A binder for this site has to match several kinds of chemistry at once: an exposed sheet, a neighbouring loop and a helix place greasy, polar and charged groups side by side. The target is an HPF/RaiA family ribosome-associated protein from Actinomycetes, and the binder is a 119-residue nanobody.

Target sequence: MHETHRDWSEPAFLTSGPVTEDERAAAREAVRAALEGTRETVRSVRVTLSVIDDPSLPRPALAQAVVEVGGGRLRAQAAARDLTEAIDLLRRRLSVRTACLRAG

Starting nanobody: DVQLVESGGGLVQAGGSLRLSCAASGFTISKFFMYWGRQAPGKGREWVSGIAPRGDWIWYAKSVKGRFTISRDNAKNTLYLQMNNLKPEDTALYYCARFVLDYGPHIYWGQGTQVTVSS

A model of the two together, with the target as the first chain:
């Protein structure tokens, strides 16, 4: 039986609001980088990217990743002024959770 | 069932204080971005304050900063808004909101609690 890490490099995306292909690509790379080096089998990755159309909201850009890995699930999320910042926060938070999986 | 129930509103004179509570059931508030919003008669909704899931970010609208304090008690699954030095322009229906990130943004609103500030 062959398992390939290539499956998680293509996350399932869910988007709402004005989300560009460049932002989708940035999120894909953020997840790839955050999961780099894990020895656990990644079974699936789902990424949600949203921009709320409300100018009074201070952090309208939202990013979330849900990763099925090993026998469990990791979840990281972020809110920021724009998607570039939210994706970077997501990467950092997912990296922390991935590191905790290896340590634990 | 997901429910948000606000309480603690009422009639108060200018300069007074009120503490609003938002009791949540059907979910754990510590996992969500939570906000307080308000709507005065004949006006649109405006955001008042927000708090990140882990509490490491807190925000206030300019009109309330320094007078209002958002907080939460995870053991009671309750969000709070302490409102001090109340002004007539604070008169509004106050409601809490849960932001859900799954499947795009969705905001669950409570029914609200009326705050009326007399001069």
């Amino acid at each position: 039986m062959h398992e390939t890490h290539r499956d998680w490099s293509e996350p399932a995306f869910l988007t709402s609001g004005p989300v560009t292909e460049d932002e989708r690509a940035a999120a894909r790379e953020a997840v790839r980088a955050a999961l780099e080096g894990t020895r656990e089998t990644v079974r699936s990755v789902r990424v949600t990217l949203s921009v709320i159309d409300d100018p009074s909201l201070p952090r309208p850009a939202l990013a979330q990743a849900v990763v099925e890995v090993g026998g469990g699930r990791l979840r990281a999320q972020a809110a920021a002024r724009d998607l570039t910042e939210a994706i970077d926060l997501l990467r950092r938070r997912l990296s922390v959770r991935t590191a905790c999986l290896r340590a634990g | 069932d997901v429910q948000l129930v606000e309480s603690g509103g009422g009639l108060v004179q200018a300069g007074g204080s009120l503490r609003l509570s938002c009791a949540a059931s059907g979910f754990t508030i510590s996992k969500f971005f939570m906000y307080w919003g308000r709507q005065a008669p004949g006006k649109g909704r405006e955001w008042v304050s927000g708090i990140a899931p882990r509490g490491d970010w807190i925000w206030y609208a300019k009109s309330v900063k320094g007078r209002f304090t958002i907080s939460r008690d995870n053991a009671k699954n309750t969000l709070y808004l302490q409102m001090n030095n109340l002004k007539p322009e604070d008169t509004a229906l106050y409601y809490c909101a849960r932001f859900v990130l799954d499947y795009g943004p969705h905001i669950y609103w409570g029914q609200g609690t009326q705050v009326t500030v007399s001069s």

All structures and outcomes here come from computed models of the complex, and none is measured. Residues are numbered sequentially along each chain, without an antibody numbering scheme. Each round mutates the working design, the best so far. Initially this is the starting nanobody, which has no reliable predicted position on the target.

## Round 1

How would W59Y, in CDR2, change the binder's engagement with the target?

Result: It weakens predicted engagement. The aromatic side chain shrinks and gains a hydroxyl, but neither version docks reliably enough to show why that matters.

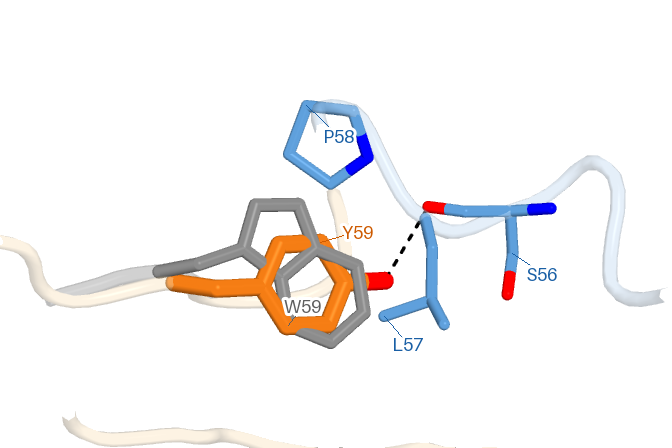
W59Y near target Ser56, Leu57 and Pro58, with the old side chain gray, the new one orange and target residues blue. The close-ups each come from a single predicted structure, whose polar contacts are dashed; a bond that most other predictions lack is treated as absent in the text.

## Round 2

Do Y35W in CDR1 and P105T in CDR3 improve binding?

Result: No, predicted binding is worse. One mutation enlarges a ring and the other frees the backbone from proline's constraint. Placement stays uncertain, so no contact can be blamed.

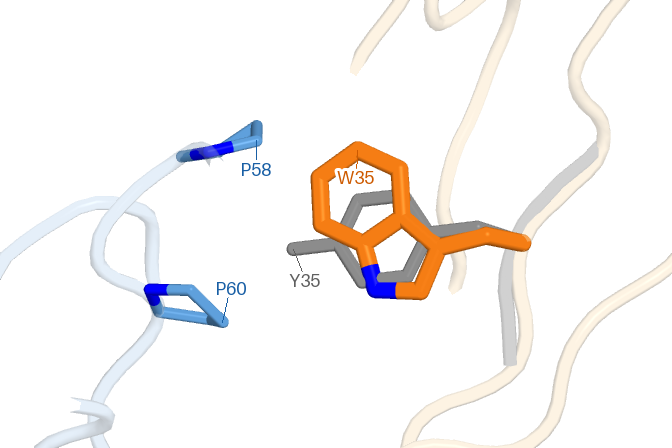
Y35W near target Pro58 and Pro60.

## Round 3

Does Y103I, in CDR3, help or hurt?

Result: It hurts, by prediction. A branched hydrocarbon replaces the phenol ring, with no dependable interface to explain the decline.

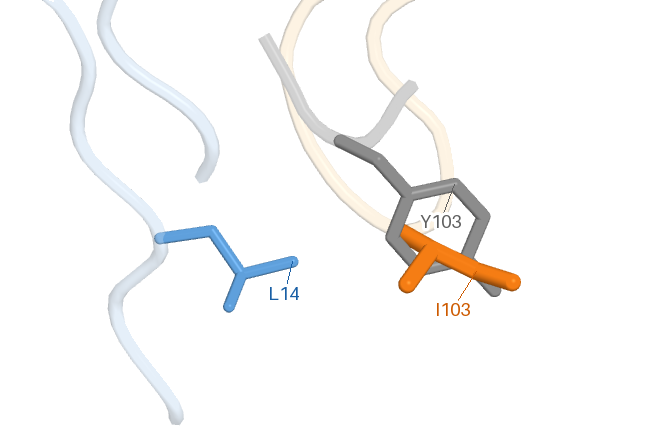
Y103I near target Leu14.

## Round 4

Is Y35E in CDR1 with G104Y in CDR3 an upgrade?

Result: No, a predicted downgrade. Swapping a ring for an acid and a flexible glycine for a bulky residue leaves the binding geometry unresolved.

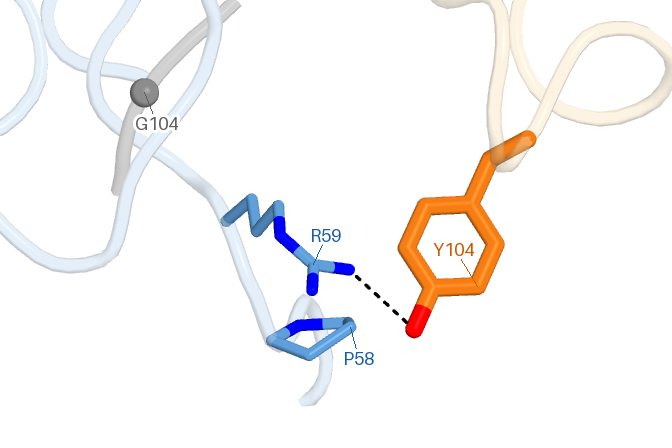
G104Y near target Pro58 and Arg59.

## Round 5

How would W59A in CDR2 and Y103K in CDR3 change engagement?

Result: They are expected to weaken it. Two aromatic side chains go and a positive charge arrives, but the models are too uncertain to assign a cause.

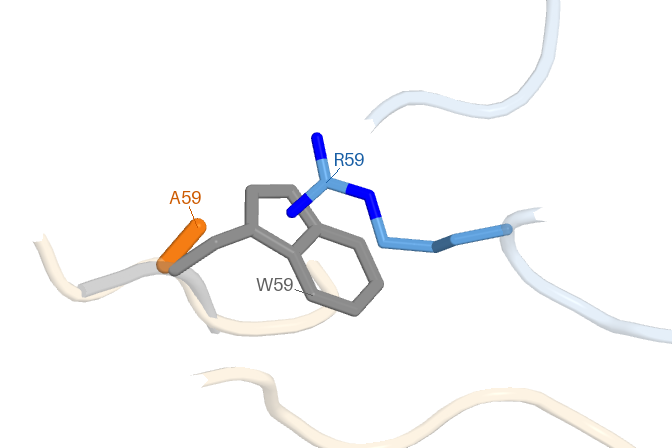
W59A near target Arg59.

## Round 6

Does F99Y, in CDR3, improve binding?

Result: No, it makes computed binding worse. The mutation adds only a hydroxyl, whose surroundings cannot be established.

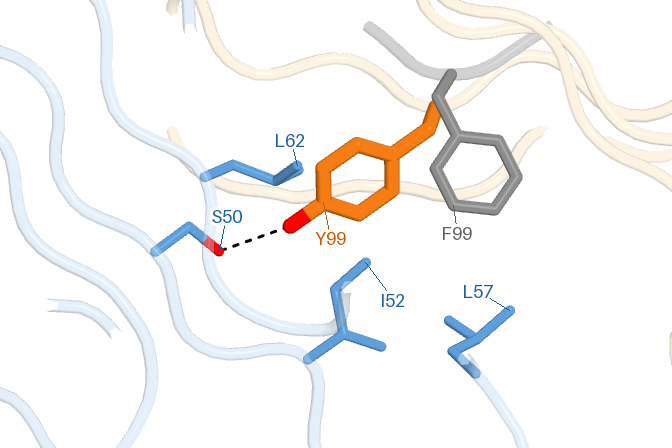
F99Y near target Ser50, Ile52, Leu57 and Leu62.

## Round 7

Do Y35L in CDR1 and D56Q in CDR2 help or hurt?

Result: They hurt in the model. The binder gives up a ring and a negative charge and still finds no settled orientation.

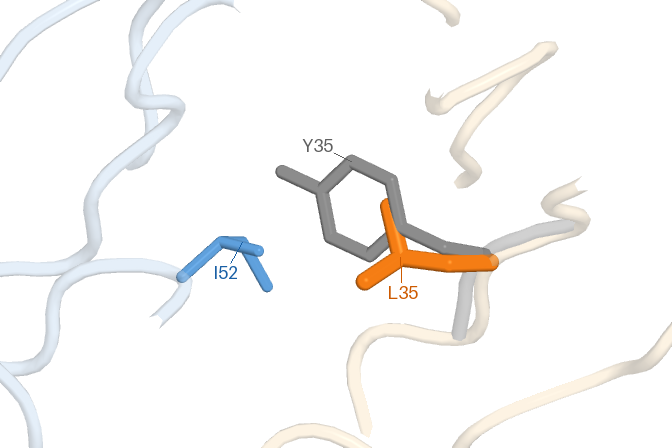
Y35L near target Ile52.

## Round 8

Is the CDR3 pair L101Y and P105D an upgrade?

Result: No, a computed downgrade. The loop becomes more polar, but no trustworthy contacts explain the result. The starting nanobody remains the working design.

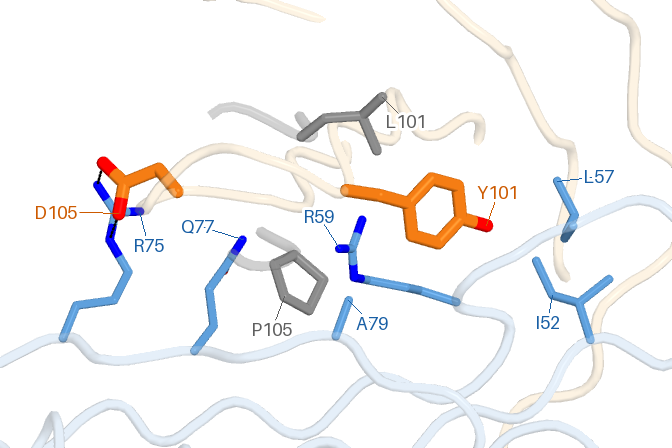
L101Y and P105D near target Ile52, Leu57, Arg59, Arg75, Gln77 and Ala79.

## Round 9

How would F33Y in CDR1 and R54D in CDR2 change engagement?

Result: They greatly strengthen predicted engagement, and both enter the working design.

A previously uncertain complex now has a defined interface. Binder Tyr33 lies against target Gln77, Ala78 and Ala79 and makes a backbone hydrogen bond to Gln77. It also hydrogen-bonds to target Arg93 and the backbone of Ala79. Binder Asp54 forms salt bridges with Arg93 and Arg97 on the target helix.

The old arginine would probably be repelled there, and phenylalanine lacks tyrosine's hydrogen-bonding hydroxyl. Either change could contribute, and this round cannot separate them.

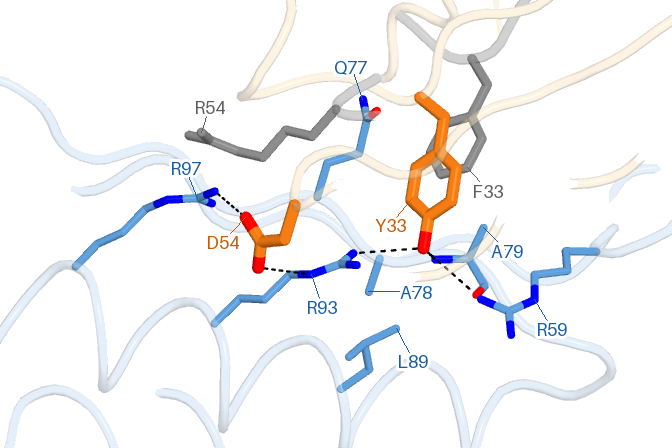
F33Y and R54D near target Gln77, Ala78, Ala79, Arg93 and Arg97.

## Round 10

Does F99I, in CDR3, improve binding?

Result: Yes, predicted binding improves, and the mutation is kept. Binder Phe99 rests against target Ile52, Leu57 and Leu62. Ile99 gives up Leu57 but retains the other two, along with a backbone hydrogen bond to target Gln77. A compact, branched side chain may fit this greasy patch more comfortably, though the contacts alone do not explain the gain.

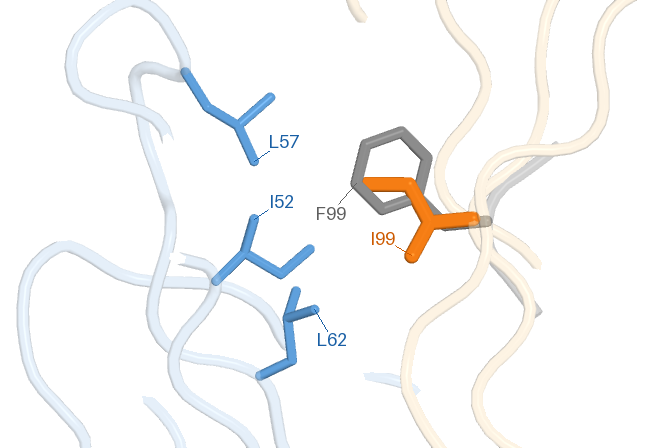
F99I near target Ile52, Leu57 and Leu62.

## Round 11

Do D54Y in CDR2 and D102Q in CDR3 help or hurt?

Result: They hurt predicted binding. Binder Tyr54 leans on target Arg97, in place of salt bridges to Arg93 and Arg97. Binder Asp102 hydrogen-bonds to target Gln64 and pairs with Arg75, whereas Gln102 only grazes them. Binder Phe32 also loses contact with Arg75, and Tyr33 its backbone bond to target Gln77. Lost charge pairing is a likely cause.

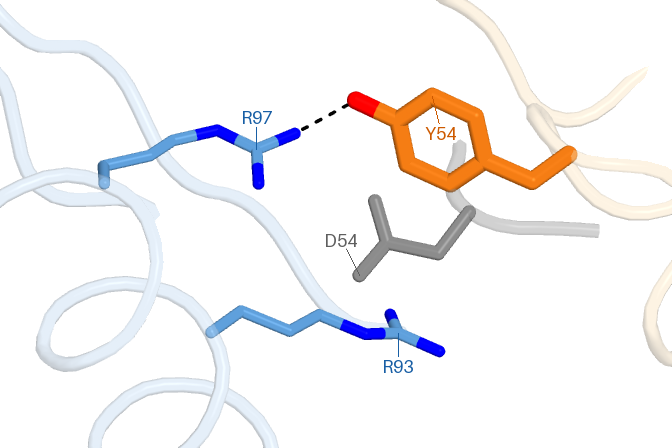
D54Y near target Arg93 and Arg97.

## Round 12

Is D54S with D102F, at the same positions, an upgrade?

Result: No, a large predicted downgrade. Binder Ser54 makes no lasting contact, and Phe102 sits against target Gln64 without the former hydrogen bond or the salt bridge to Arg75. The same Phe32 and Tyr33 contacts disappear from the binder. Neutral side chains again seem poor substitutes for this pair of acids.

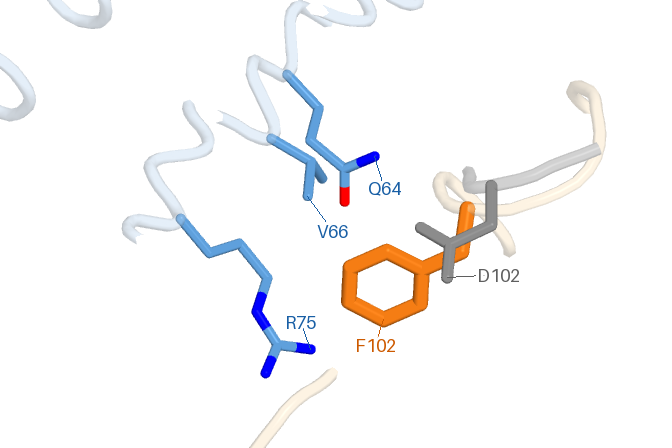
D102F near target Gln64, Val66 and Arg75.

## Round 13

How would D102Y alone change engagement?

Result: It weakens modelled engagement. Binder Tyr102 merely brushes target Arg75, losing the salt bridge and the hydrogen bond to Gln64. Binder Pro53 gains contact with target Gln77, but the Phe32 and Tyr33 losses recur. With binder Asp54 intact, this isolates a contribution from Asp102, which may also help seat CDR1.

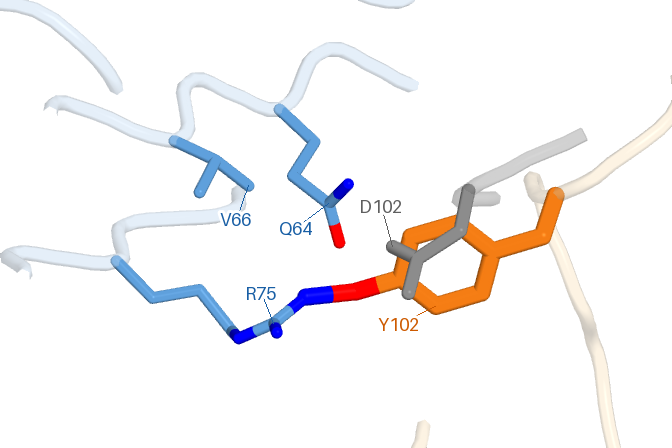
D102Y near target Gln64, Val66 and Arg75.

## Round 14

Does Y33M, in CDR1, improve binding?

Result: No, predicted binding worsens. Binder Met33 keeps the backbone bond to target Gln77 and still touches Ala79. It loses tyrosine's packing against Gln77, Ala78 and Arg93 and the hydrogen bonds to Ala79 and Arg93, while binder Lys31 gains contact with target Arg97. The site appears to reward a broad ring with a polar tip.

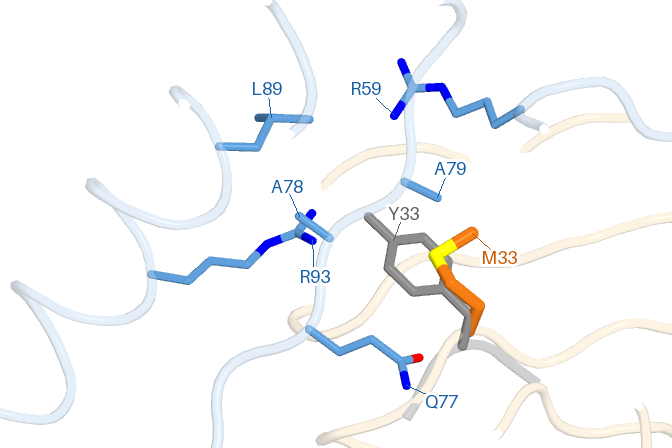
Y33M near target Gln77, Ala78, Ala79 and Arg93.

## Round 15

Do I99H and Y103V, both in CDR3, help or hurt?

Result: They hurt predicted binding badly. Binder His99 still meets target Ile52 and Leu62 and adds Pro60, while Val103, like the tyrosine before it, scarcely reaches target Leu14. Binder residues 99 and 33 both lose their backbone bonds to target Gln77, and Phe32 leaves target Arg75. A polar ring in the greasy patch may shift the loops, although Y103V could share responsibility.

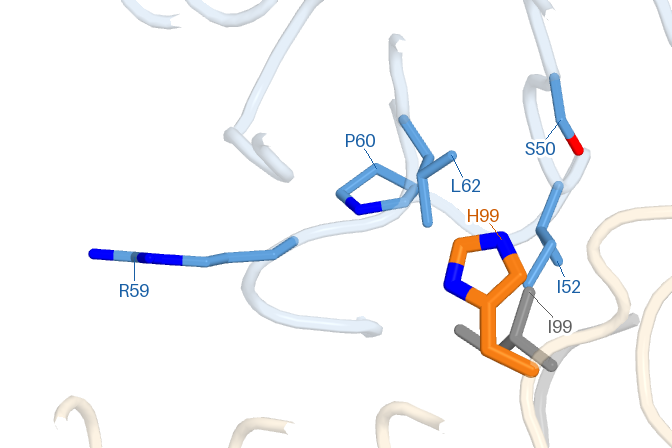
I99H near target Ile52, Pro60 and Leu62.

## Round 16

Is K31D in CDR1 with Y103E in CDR3 an upgrade?

Result: Yes, a large predicted upgrade, and both mutations carry forward.

Binder Lys31 holds a positive charge close to target Arg97. Asp31 instead forms salt bridges with both Arg75 and Arg97 and nestles against Arg75. Binder Ser30 gains a backbone hydrogen bond to Arg97, although Tyr33 stops packing against target Arg93. Binder Glu103 stays at the fringe, hardly touching target Leu14.

Turning repulsion into attraction is a plausible explanation, but Glu103 might also attract this basic surface from a distance, so the credit belongs to the pair.

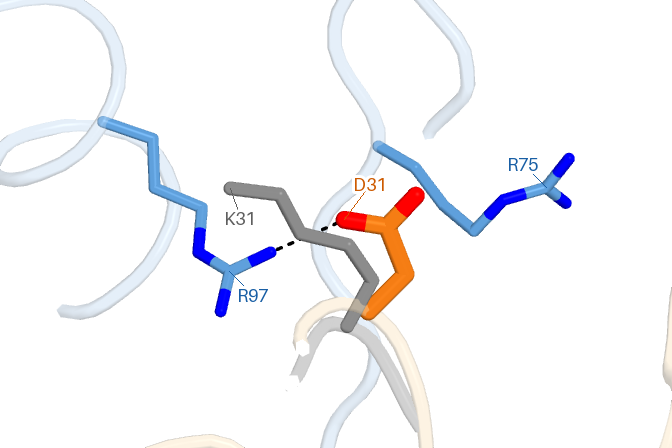
K31D near target Arg75 and Arg97.

## Round 17

How would D31E in CDR1 and I99R in CDR3 change engagement?

Result: They are predicted to weaken it. Binder Glu31 keeps target Arg75 but loses the bridge to Arg97, which also loses its bond with binder Ser30. Binder Arg99 retains isoleucine's contacts, touches target Leu62 and hydrogen-bonds to the backbone of Arg59 and Pro60. Nearby packing is reshuffled. The longer acid may fit poorly between the arginines, or the added positive charge may cost more than its new bonds return.

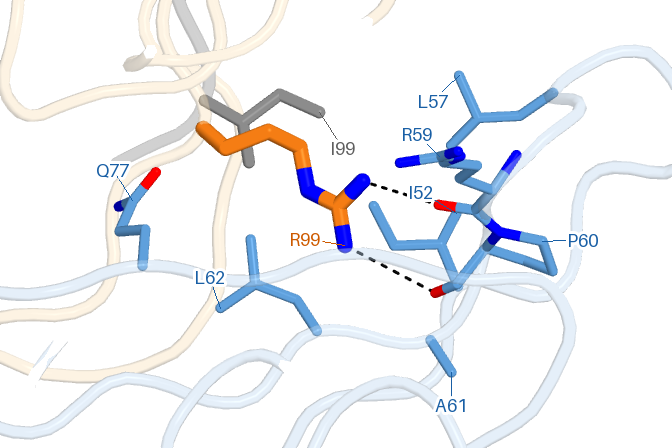
I99R near target Ile52, Arg59, Pro60, Leu62 and Gln77.

## Round 18

Does S30W, in CDR1, improve binding?

Result: No, it is predicted to be roughly neutral, and the working design keeps serine. Binder Trp30 preserves the backbone bond to target Arg97 and adds packing against it. Binder Ile99 gains contact with target Leu57, but binder Leu101 loses its backbone bond to target Thr48. These changes may cancel.

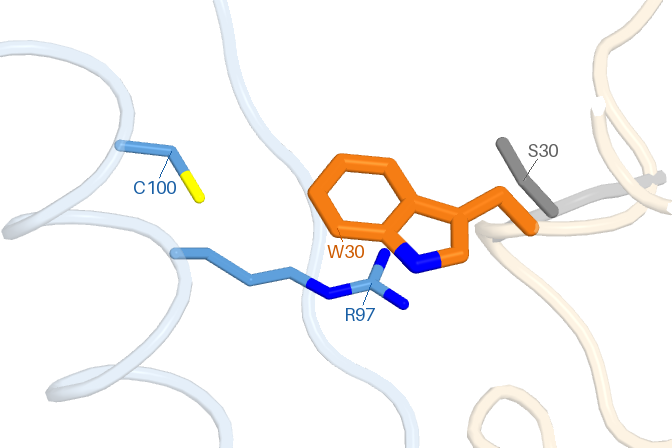
S30W near target Arg97 and Cys100.

## What the target wants

The best design comes from round 16 and carries K31D, F33Y, R54D, F99I and Y103E. Its predicted binding is far better than the start's, and its interface is modelled with confidence.

Final nanobody: DVQLVESGGGLVQAGGSLRLSCAASGFTISDFYMYWGRQAPGKGREWVSGIAPDGDWIWYAKSVKGRFTISRDNAKNTLYLQMNNLKPEDTALYYCARIVLDEGPHIYWGQGTQVTVSS

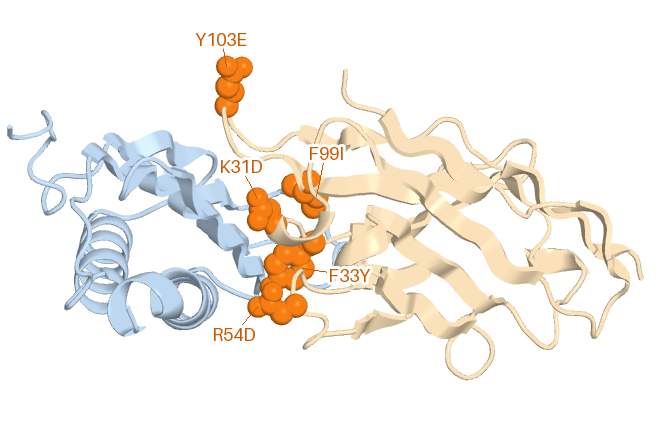
The final complex, with the target pale blue, the binder pale orange and side chains that differ from the start as orange spheres.

The predictions favor short acids facing the target's arginines: binder Asp31 with Arg75 and Arg97, Asp54 with Arg93 and Arg97, Asp56 with Arg93, and Asp102 with Arg75. Of these, only Asp102 is tested alone.

Along the sheet, they favor tyrosine at binder position 33 for packing and hydrogen bonding, and a compact hydrophobe at 99 against target Ile52, both with backbone bonds to target Gln77. Binder Leu101 and Pro105 cover more of the sheet, while Tyr35, Trp47, Trp57 and Trp59 meet the target loop from Asp54 to Arg59. These supporting roles rest on the final model rather than on mutations of a well-placed binder.

The predictions argue against positive charge near the target's arginines, neutral replacements for the paired acids, and probably polar or charged side chains at binder position 99. Extra contacts are no sure gain when they cost a salt bridge or a backbone hydrogen bond.